# Shaping a minibinder against a bAvd-like domain

The target is a bAvd-like domain-containing protein from Hyphomicrobiales.

Target sequence: MTRDEFVNPQDLAIVEKFEKAVAYLYPIFQRCPRSHSVLRDRLIGLLFDQVGFLYQAAKSKQASKLYAADANLATLRFWLRFASSPDLKFLSHHQHKVALRHIAEAGSMLGQWIKSAKGNGRSGS

Starting binder: SIKEFLIALISASNMTPDEVKELLSSLLSDLNKEGGNPEDDKKQKPLKKFLKKFLKEVDKEAKKEQ

This is the structural model for those sequences.
């Protein structure tokens, strides 16, 4: 039984916003030298996993999927900053700033989703 | 310095030192799983050295939480 195909168009907008980060970062990661291939592969994995988490959150409407998407995004931010370290320079300072701008757009939308999913404010913790 | 960068990384990521330690250790573990290709090992050596130094600073920060 198909209960609903009820996907809020704004839910798909978050995926579209994050795809701009993918379009910017993926070519950069693909061209990195083999000396950093382990870090490259981790970044690529996080990048595409993020798309999957956002789609699952939009389709399933489960708060747990929103929290998973948020955790993966935090992990992606961590590795992007680590990759920009002065000692590694896997990402330039400029590339890091541009990537963070694209990610911040999707991150802001995800934060709004999480707030909406809570609905009744804080009850402890 | 590595310490200054670590503090900025933790602050920017909103992570505990233990969470940072787990992430960095997972990357080091992946680097140590080399398939016996000596050329790749040599190219990844600077990253391994950096990670080991970074993990020492993380351990110091984790002990401050006590």
């Amino acid at each position: 039984m198909t209960r609903d195909e009820f996907v809020n168009p704004q839910d798909l907008a978050i995926v579209e916003k994050f795809e701009k980060a993918v379009a910017y970062l993926y070519p950069i990661f693909q061209r990195c030298p083999r000396s950093h291939s382990v870090l490259r592969d981790r970044l690529i994995g996080l990048l595409f996993d993020q798309v999957g988490f956002l789609y699952q959150a939009a389709k399933s409407k489960q708060a747990s999927k929103l929290y998973a998407a948020d955790a993966n995004l935090a992990t992606l931010r961590f590795w992007l900053r680590f990759a920009s370290s002065p000692d590694l320079k896997f990402l330039s300072h400029h590339q890091h700033k541009v990537a963070l701008r694209h990610i911040a757009e999707a991150g802001s939308m995800l934060g709004q989703w999480i707030k909406s999913a809570k609905g009744n404010g804080r009850s402890g913790s | 310095s590595i310490k200054e960068f670590l503090i900025a990384l933790i602050s920017a990521s909103n992570m505990t030192p233990d969470e940072v330690k787990e992430l960095l250790s997972s990357l080091l573990s992946d680097l140590n799983k080399e398939g016996g290709n000596p050329e790749d090992d040599k190219k990844q050596k600077p990253l391994k050295k950096f990670l080991k130094k970074f993990l020492k600073e993380v351990d110091k920060e984790a002990k401050k939480e006590q």

Nothing here was measured in the lab: all structures and binding effects are computational predictions.

## Across the binder's three helices

For variant A12I/L31T/F50E, predicted affinity is far lower than for the starting design, our first parent. No reliable bound structure emerges, so only the old contacts offer clues. Binder Ala12 sits against target Arg81, Leu31 against Val38, and Phe50 against Phe82, Asp87 and Leu88. A glutamate at 50 would put a negative charge beside both hydrophobic side chains and an aspartate. That is a plausible problem, though the other substitutions may share the blame.

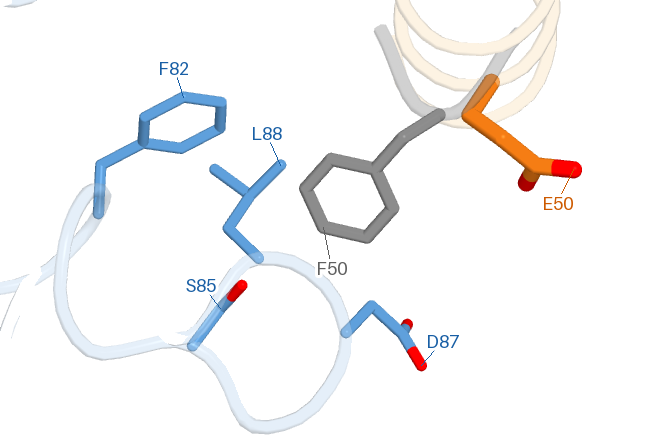
F50E overlaid on the parent's pose near target Phe82, Asp87 and Leu88, with the old side chain in gray, the new one in orange and target residues in blue. In every panel, a dashed line is a polar contact in that particular model; the text counts only contacts that most of the models share.

With L24V/L31A, the computed strength of binding shrinks sharply, and the variant cannot be placed on the target with confidence. In the parent's second helix, Leu24 reaches the target's aromatic cluster of Phe78, Trp79 and Phe82, while Leu31 covers Val38. Both replacements are still hydrophobic but shorter, so they may leave gaps where leucine fills the space.

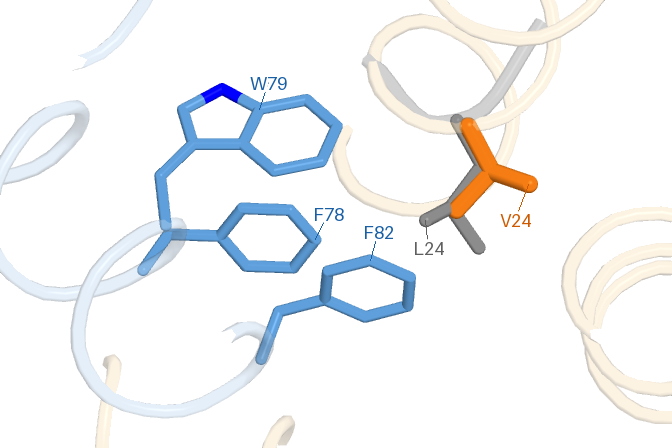
L24V overlaid on the parent's pose, with target Phe78, Trp79 and Phe82.

There is reason to expect that L27D/L51F makes binding much weaker. The bound arrangement is again uncertain. Binder Leu27 normally lies among target Val38, Leu39, Arg42 and Trp79, and Leu51, on the third helix, meets Phe82. Aspartate might seem a good partner for Arg42, but the rest of this pocket is greasy, and burying a charge is costly. The bulkier Phe51 could also crowd its neighbors.

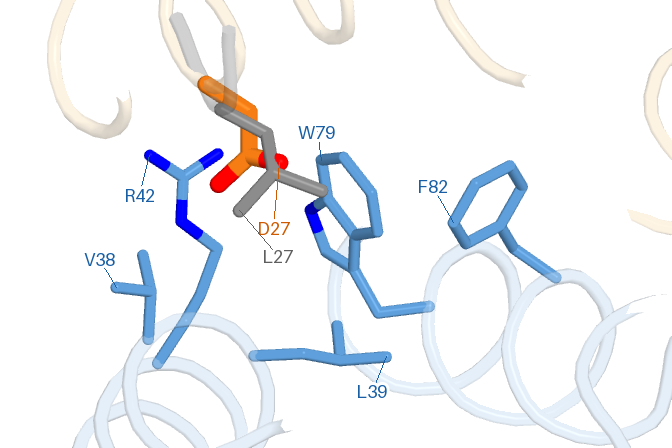
L27D overlaid on the parent's pose among target Val38, Leu39, Arg42, Trp79 and Phe82.

When the binder is modified through F5V/L27I, its predicted affinity falls steeply, with no dependable complex to inspect. The parent's Phe5, on the first helix, spreads over target Arg81, Phe82, Ser85 and Pro86, a surface valine is probably too small to cover. Isoleucine at 27 keeps leucine's size but branches closer to the backbone, which may fit the pocket poorly. The two effects cannot be separated, and the starting design remains the parent.

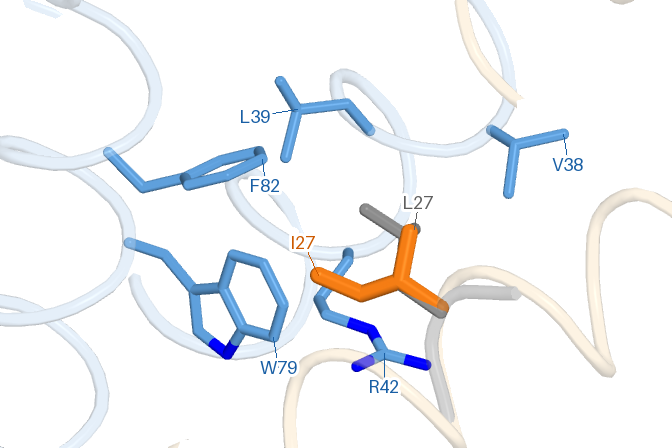
L27I overlaid on the parent's pose among target Val38, Leu39, Arg42, Trp79 and Phe82.

## Along target Phe78 and Arg81

Once F5Y is introduced, the design is predicted to be a weaker binder. Tyr5 keeps the contacts with target Arg81, Ser85 and Pro86 and adds a hydrogen bond to the backbone of Arg81, but loses the contact with Phe82. The likely lesson is that the new bond does not pay for the lost hydrophobic packing and for taking a hydroxyl out of water.

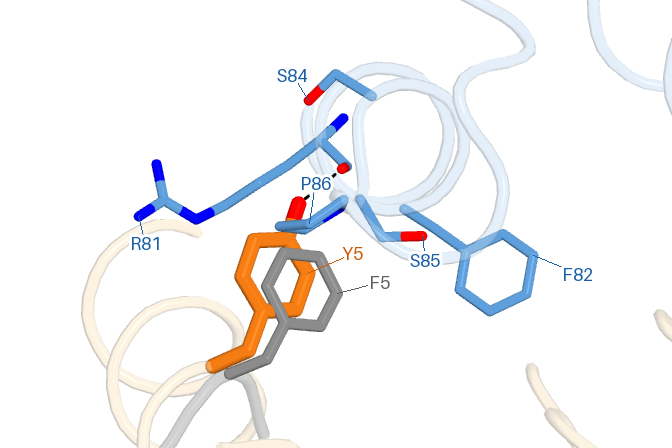
F5Y beside target Arg81, Phe82, Ser85 and Pro86.

Variant I2Y/L23A/L51R has a greatly decreased predicted affinity relative to the parent. Its position on the target is unresolved. Binder Ile2 only grazes target Asp87, whereas Leu23 rests on Phe78 and Leu51 on Phe82. Alanine removes most of one hydrophobic contact and arginine brings a charge to the other, so these two are the more obvious suspects.

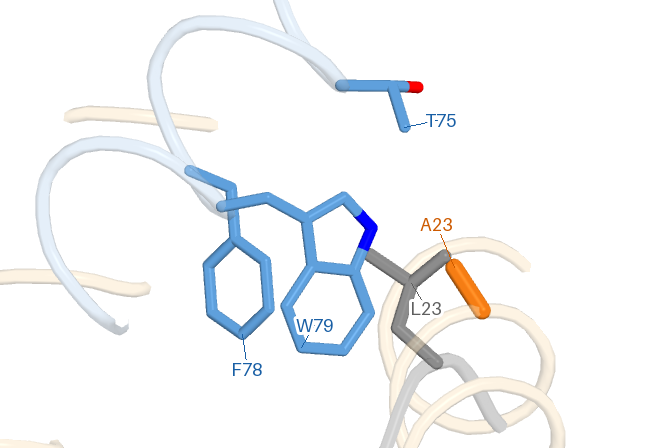
L23A near target Thr75, Phe78 and Trp79.

For V20L, modelled affinity is far lower than the parent's. Binder Val20, in the second helix, touches target Phe78, and the variant yields no trustworthy complex. Leucine adds just one carbon and stays hydrophobic, so the size of the loss suggests a snug site with little room for a longer, differently branched side chain.

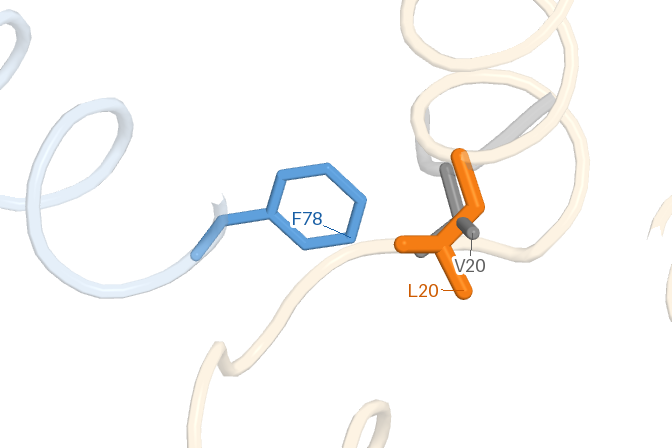
V20L next to target Phe78.

With M15F/K43R, the predicted strength of binding grows. Met15, in the loop after the binder's first helix, contacts target Phe78, and the phenylalanine keeps that contact while extending to Ala74. A flat, rigid ring may cover this patch better than a flexible methionine. On the third helix, Lys43 lies against target Ser35, whereas Arg43 sits against Arg34, bringing like charges together. That makes Phe15 the more plausible source of the gain, although neither change is tested alone. Both are carried into the new parent.

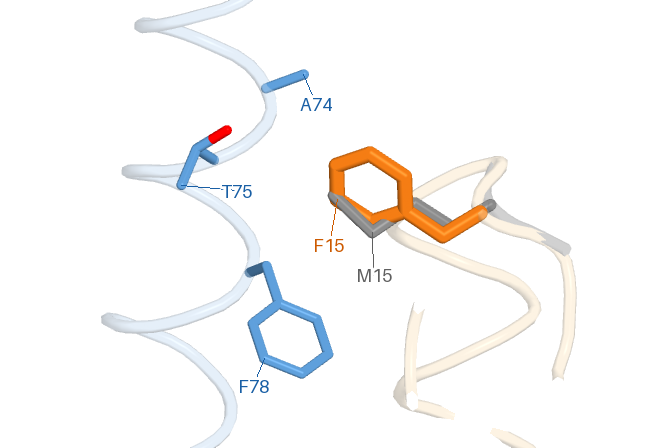
M15F with target Ala74, Thr75 and Phe78.

## From target Arg42 to Phe82

There is reason to expect that L27F makes binding weaker. In the current parent, Leu27 touches target Leu39, Arg42 and Trp79, and the larger ring adds Val38. However, neighboring binder Ser26 loses its hydrogen bonding to Arg42, including the bond from its backbone. In this setting, the extra bulk seems to disturb the polar contacts beside the pocket, and the parent keeps its leucine.

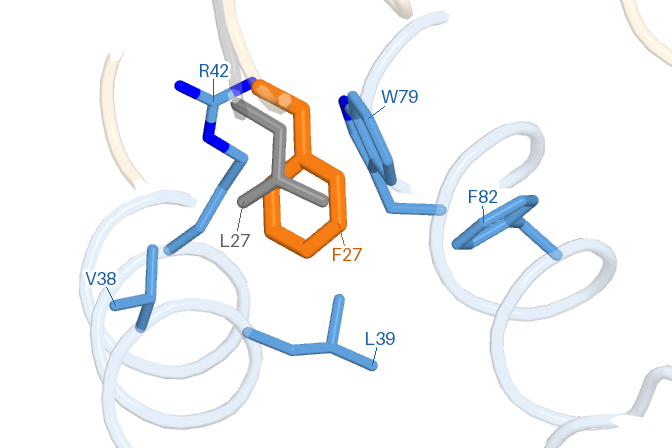
L27F among target Val38, Leu39, Arg42, Trp79 and Phe82.

The binder is next modified through F54L, and its predicted affinity rises. Leu54, on the third helix, touches target Phe82 just as the phenylalanine did, but now binder Leu27 and Leu47 reach Phe82 as well. A smaller side chain at 54 apparently lets the others close in around the target's ring. This variant becomes the parent.

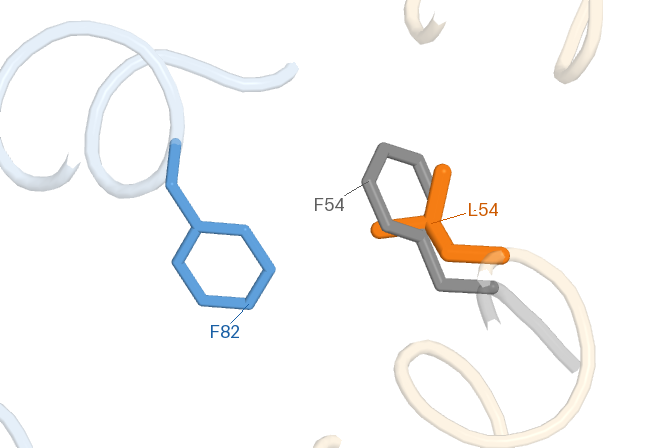
F54L beside target Phe82.

Once A8G is introduced, the design is expected to bind about as tightly as before. Ala8, in the binder's first helix, only brushes target Arg81, while Gly8 forms a hydrogen bond to it through the backbone. Glycine tends to destabilize helices, which may offset the new bond. The parent is unchanged.

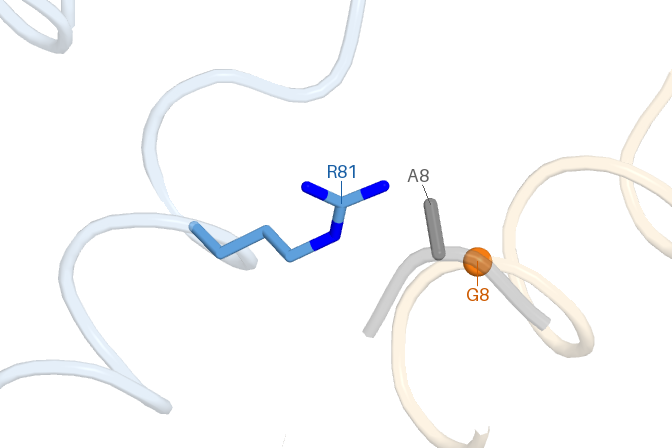
A8G next to target Arg81.

Variant A8G/L23Q/L27F shows increased predicted affinity relative to the parent. Gly8 here makes only glancing contact with target Arg81. Gln23 preserves leucine's contact with Phe78, adds packing and a hydrogen bond with Trp79, and bonds to Arg42 through its backbone. Phe27 adds Val38 to the Leu39, Arg42, Trp79 and Phe82 contacts of Leu27. In exchange, binder Phe5 loses touch with Arg81 and Leu24 with Trp79, and Ser26 gives up its backbone bond to Arg42.

Alone, A8G is neutral, and L27F is unfavorable in the parent that still has Phe54. One reading is that Gln23 supplies the polar anchoring that makes the larger ring worthwhile, though Leu54 may also help make room. All three substitutions go forward together.

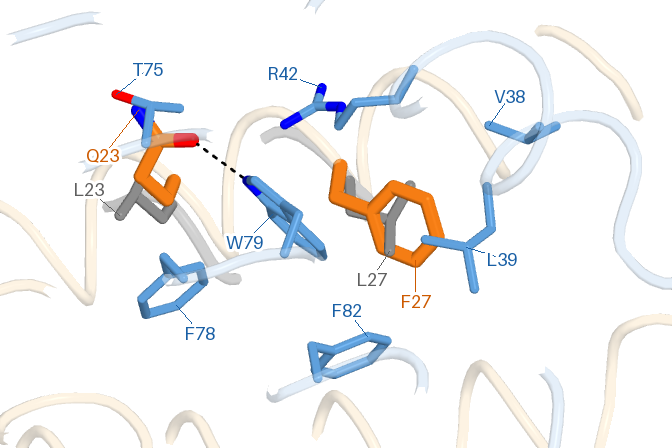
L23Q and L27F with target Val38, Leu39, Arg42, Phe78, Trp79 and Phe82.

## Around the rim of the interface

For D30E/L47D, computed affinity is lower than the parent's. Binder Glu30 maintains the salt bridge that Asp30 makes with target Arg42. The larger change is at 47, where leucine's contacts with Phe82 and Leu88 give way to a hydrogen bond from aspartate to His36. Binder Phe50 picks up Leu88, but the loss of hydrophobic cover at 47 probably outweighs these gains.

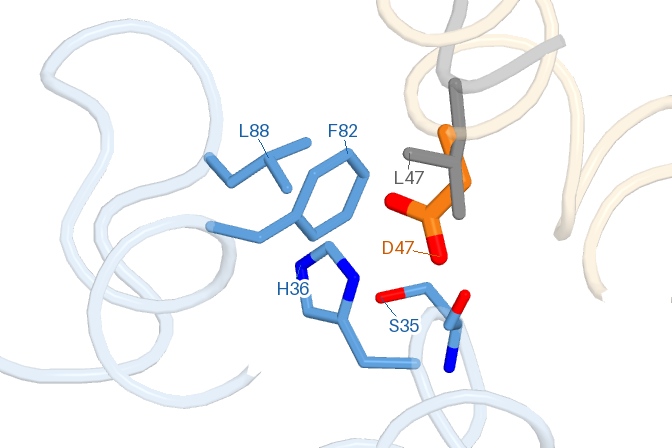
L47D near target Ser35, His36, Phe82 and Leu88.

With S25E/F50L, the predicted strength of binding stays about the same. Binder position 25 has no consistent target contact as either serine or glutamate. Phe50 lies against target Phe82 and Ser85, while Leu50 only skims Phe82 and Asp87, and binder Leu24 also loses Phe82. The thinner contacts do not explain the unchanged outcome, but they suggest that a ring at 50 is not essential. Neither substitution is kept.

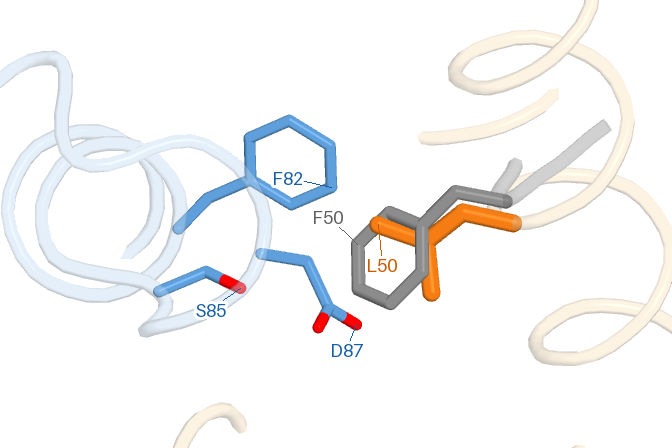
F50L with target Phe82, Ser85 and Asp87.

There is reason to expect that G8V/F15I/D30E makes binding much weaker. Binder Val8 loses glycine's faint contact with target Arg81, and Glu30 again holds the Arg42 salt bridge. Phe15 spans Ala74, Thr75 and Phe78, but Ile15 reaches only Ala74. Binder Gln23 also trades Phe78 for Thr75, and Leu24 loses Phe82. Uncovering the target's aromatic rings is a likely cause, though no single substitution can be blamed.

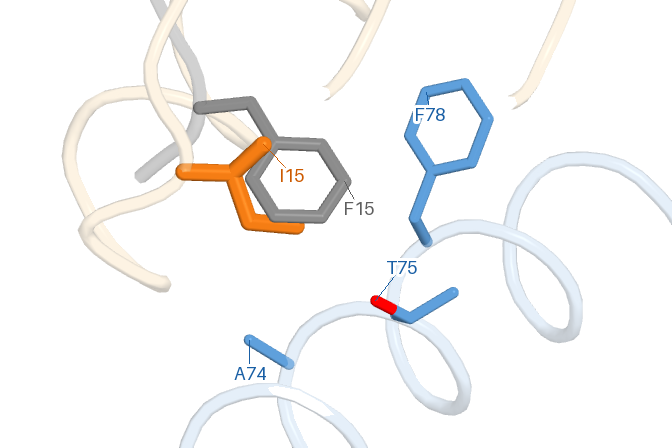
F15I beside target Ala74, Thr75 and Phe78.

When the binder is modified through G8A/S13Y, its modelled affinity falls sharply. Ala8, like glycine, just grazes target Arg81, and binder Phe5 regains its contact with that arginine. Ser13, in the first helix, fits against target Phe78, whereas Tyr13 lies against Arg77 instead. Since alanine and glycine at 8 perform alike in an earlier parent, the tyrosine is the stronger suspect, perhaps being too large for the space beside Phe78.

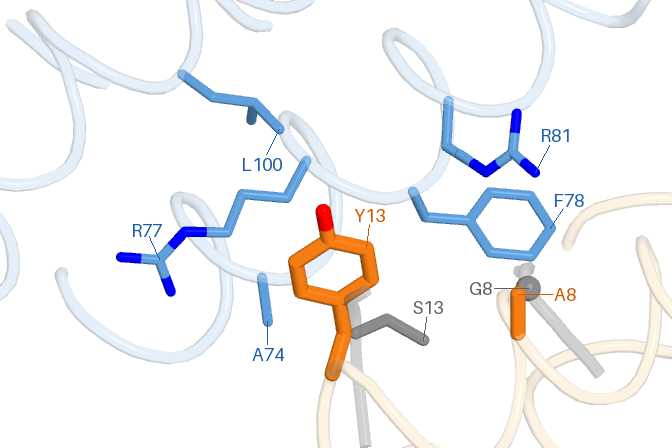
G8A and S13Y with target Ala74, Arg77, Phe78 and Arg81.

## The interface as a whole

The best design carries A8G/M15F/L23Q/L27F/K43R/F54L. It is predicted to bind far better than the start, and its interface is modelled with confidence.

Final binder: SIKEFLIGLISASNFTPDEVKEQLSSFLSDLNKEGGNPEDDKRQKPLKKFLKKLLKEVDKEAKKEQ

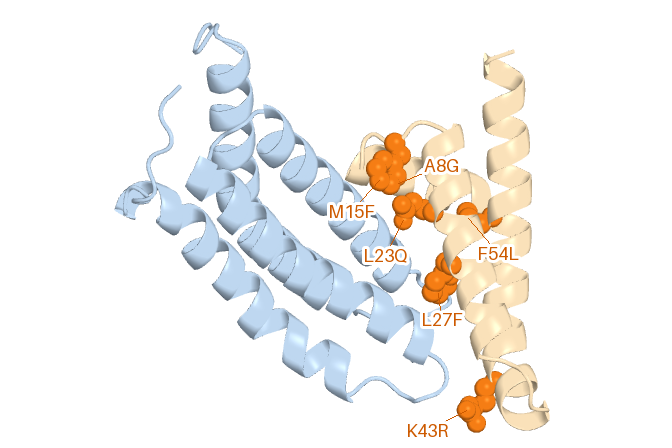
The final complex, with the target in pale blue, the binder in pale orange and side chains that differ from the start as orange spheres.

The predictions favor a binder that closely surrounds target Phe78 and Phe82. Phe78 is covered by binder Leu9, Ser13, Phe15, Val20, Gln23 and Leu24, a set that appears to need a ring at 15 and compact side chains at 13 and 20. Phe82 is enclosed by hydrophobic residues at 5, 9, 24, 27, 47, 50, 51 and 54. Phenylalanine is preferred to tyrosine at 5 and leucine to phenylalanine at 54, while 50 seems to accept either phenylalanine or leucine.

Toward target Val38, Leu39 and Trp79, the predictions favor Leu31 and a hydrophobic residue at 27, where phenylalanine pays off only alongside other changes, Gln23 among them. The polar contacts worth preserving are those from binder Gln23 to Trp79, and from the Gln23 backbone, Ser26 and Asp30 to Arg42.

The changes to avoid, judging mostly from combined substitutions, are charges at 27, 47, 50 or 51, shorter side chains at 5, 23, 24 or 31, and added bulk at 13 or 20. In these models, a new hydrogen bond looks most useful when the hydrophobic packing around it survives.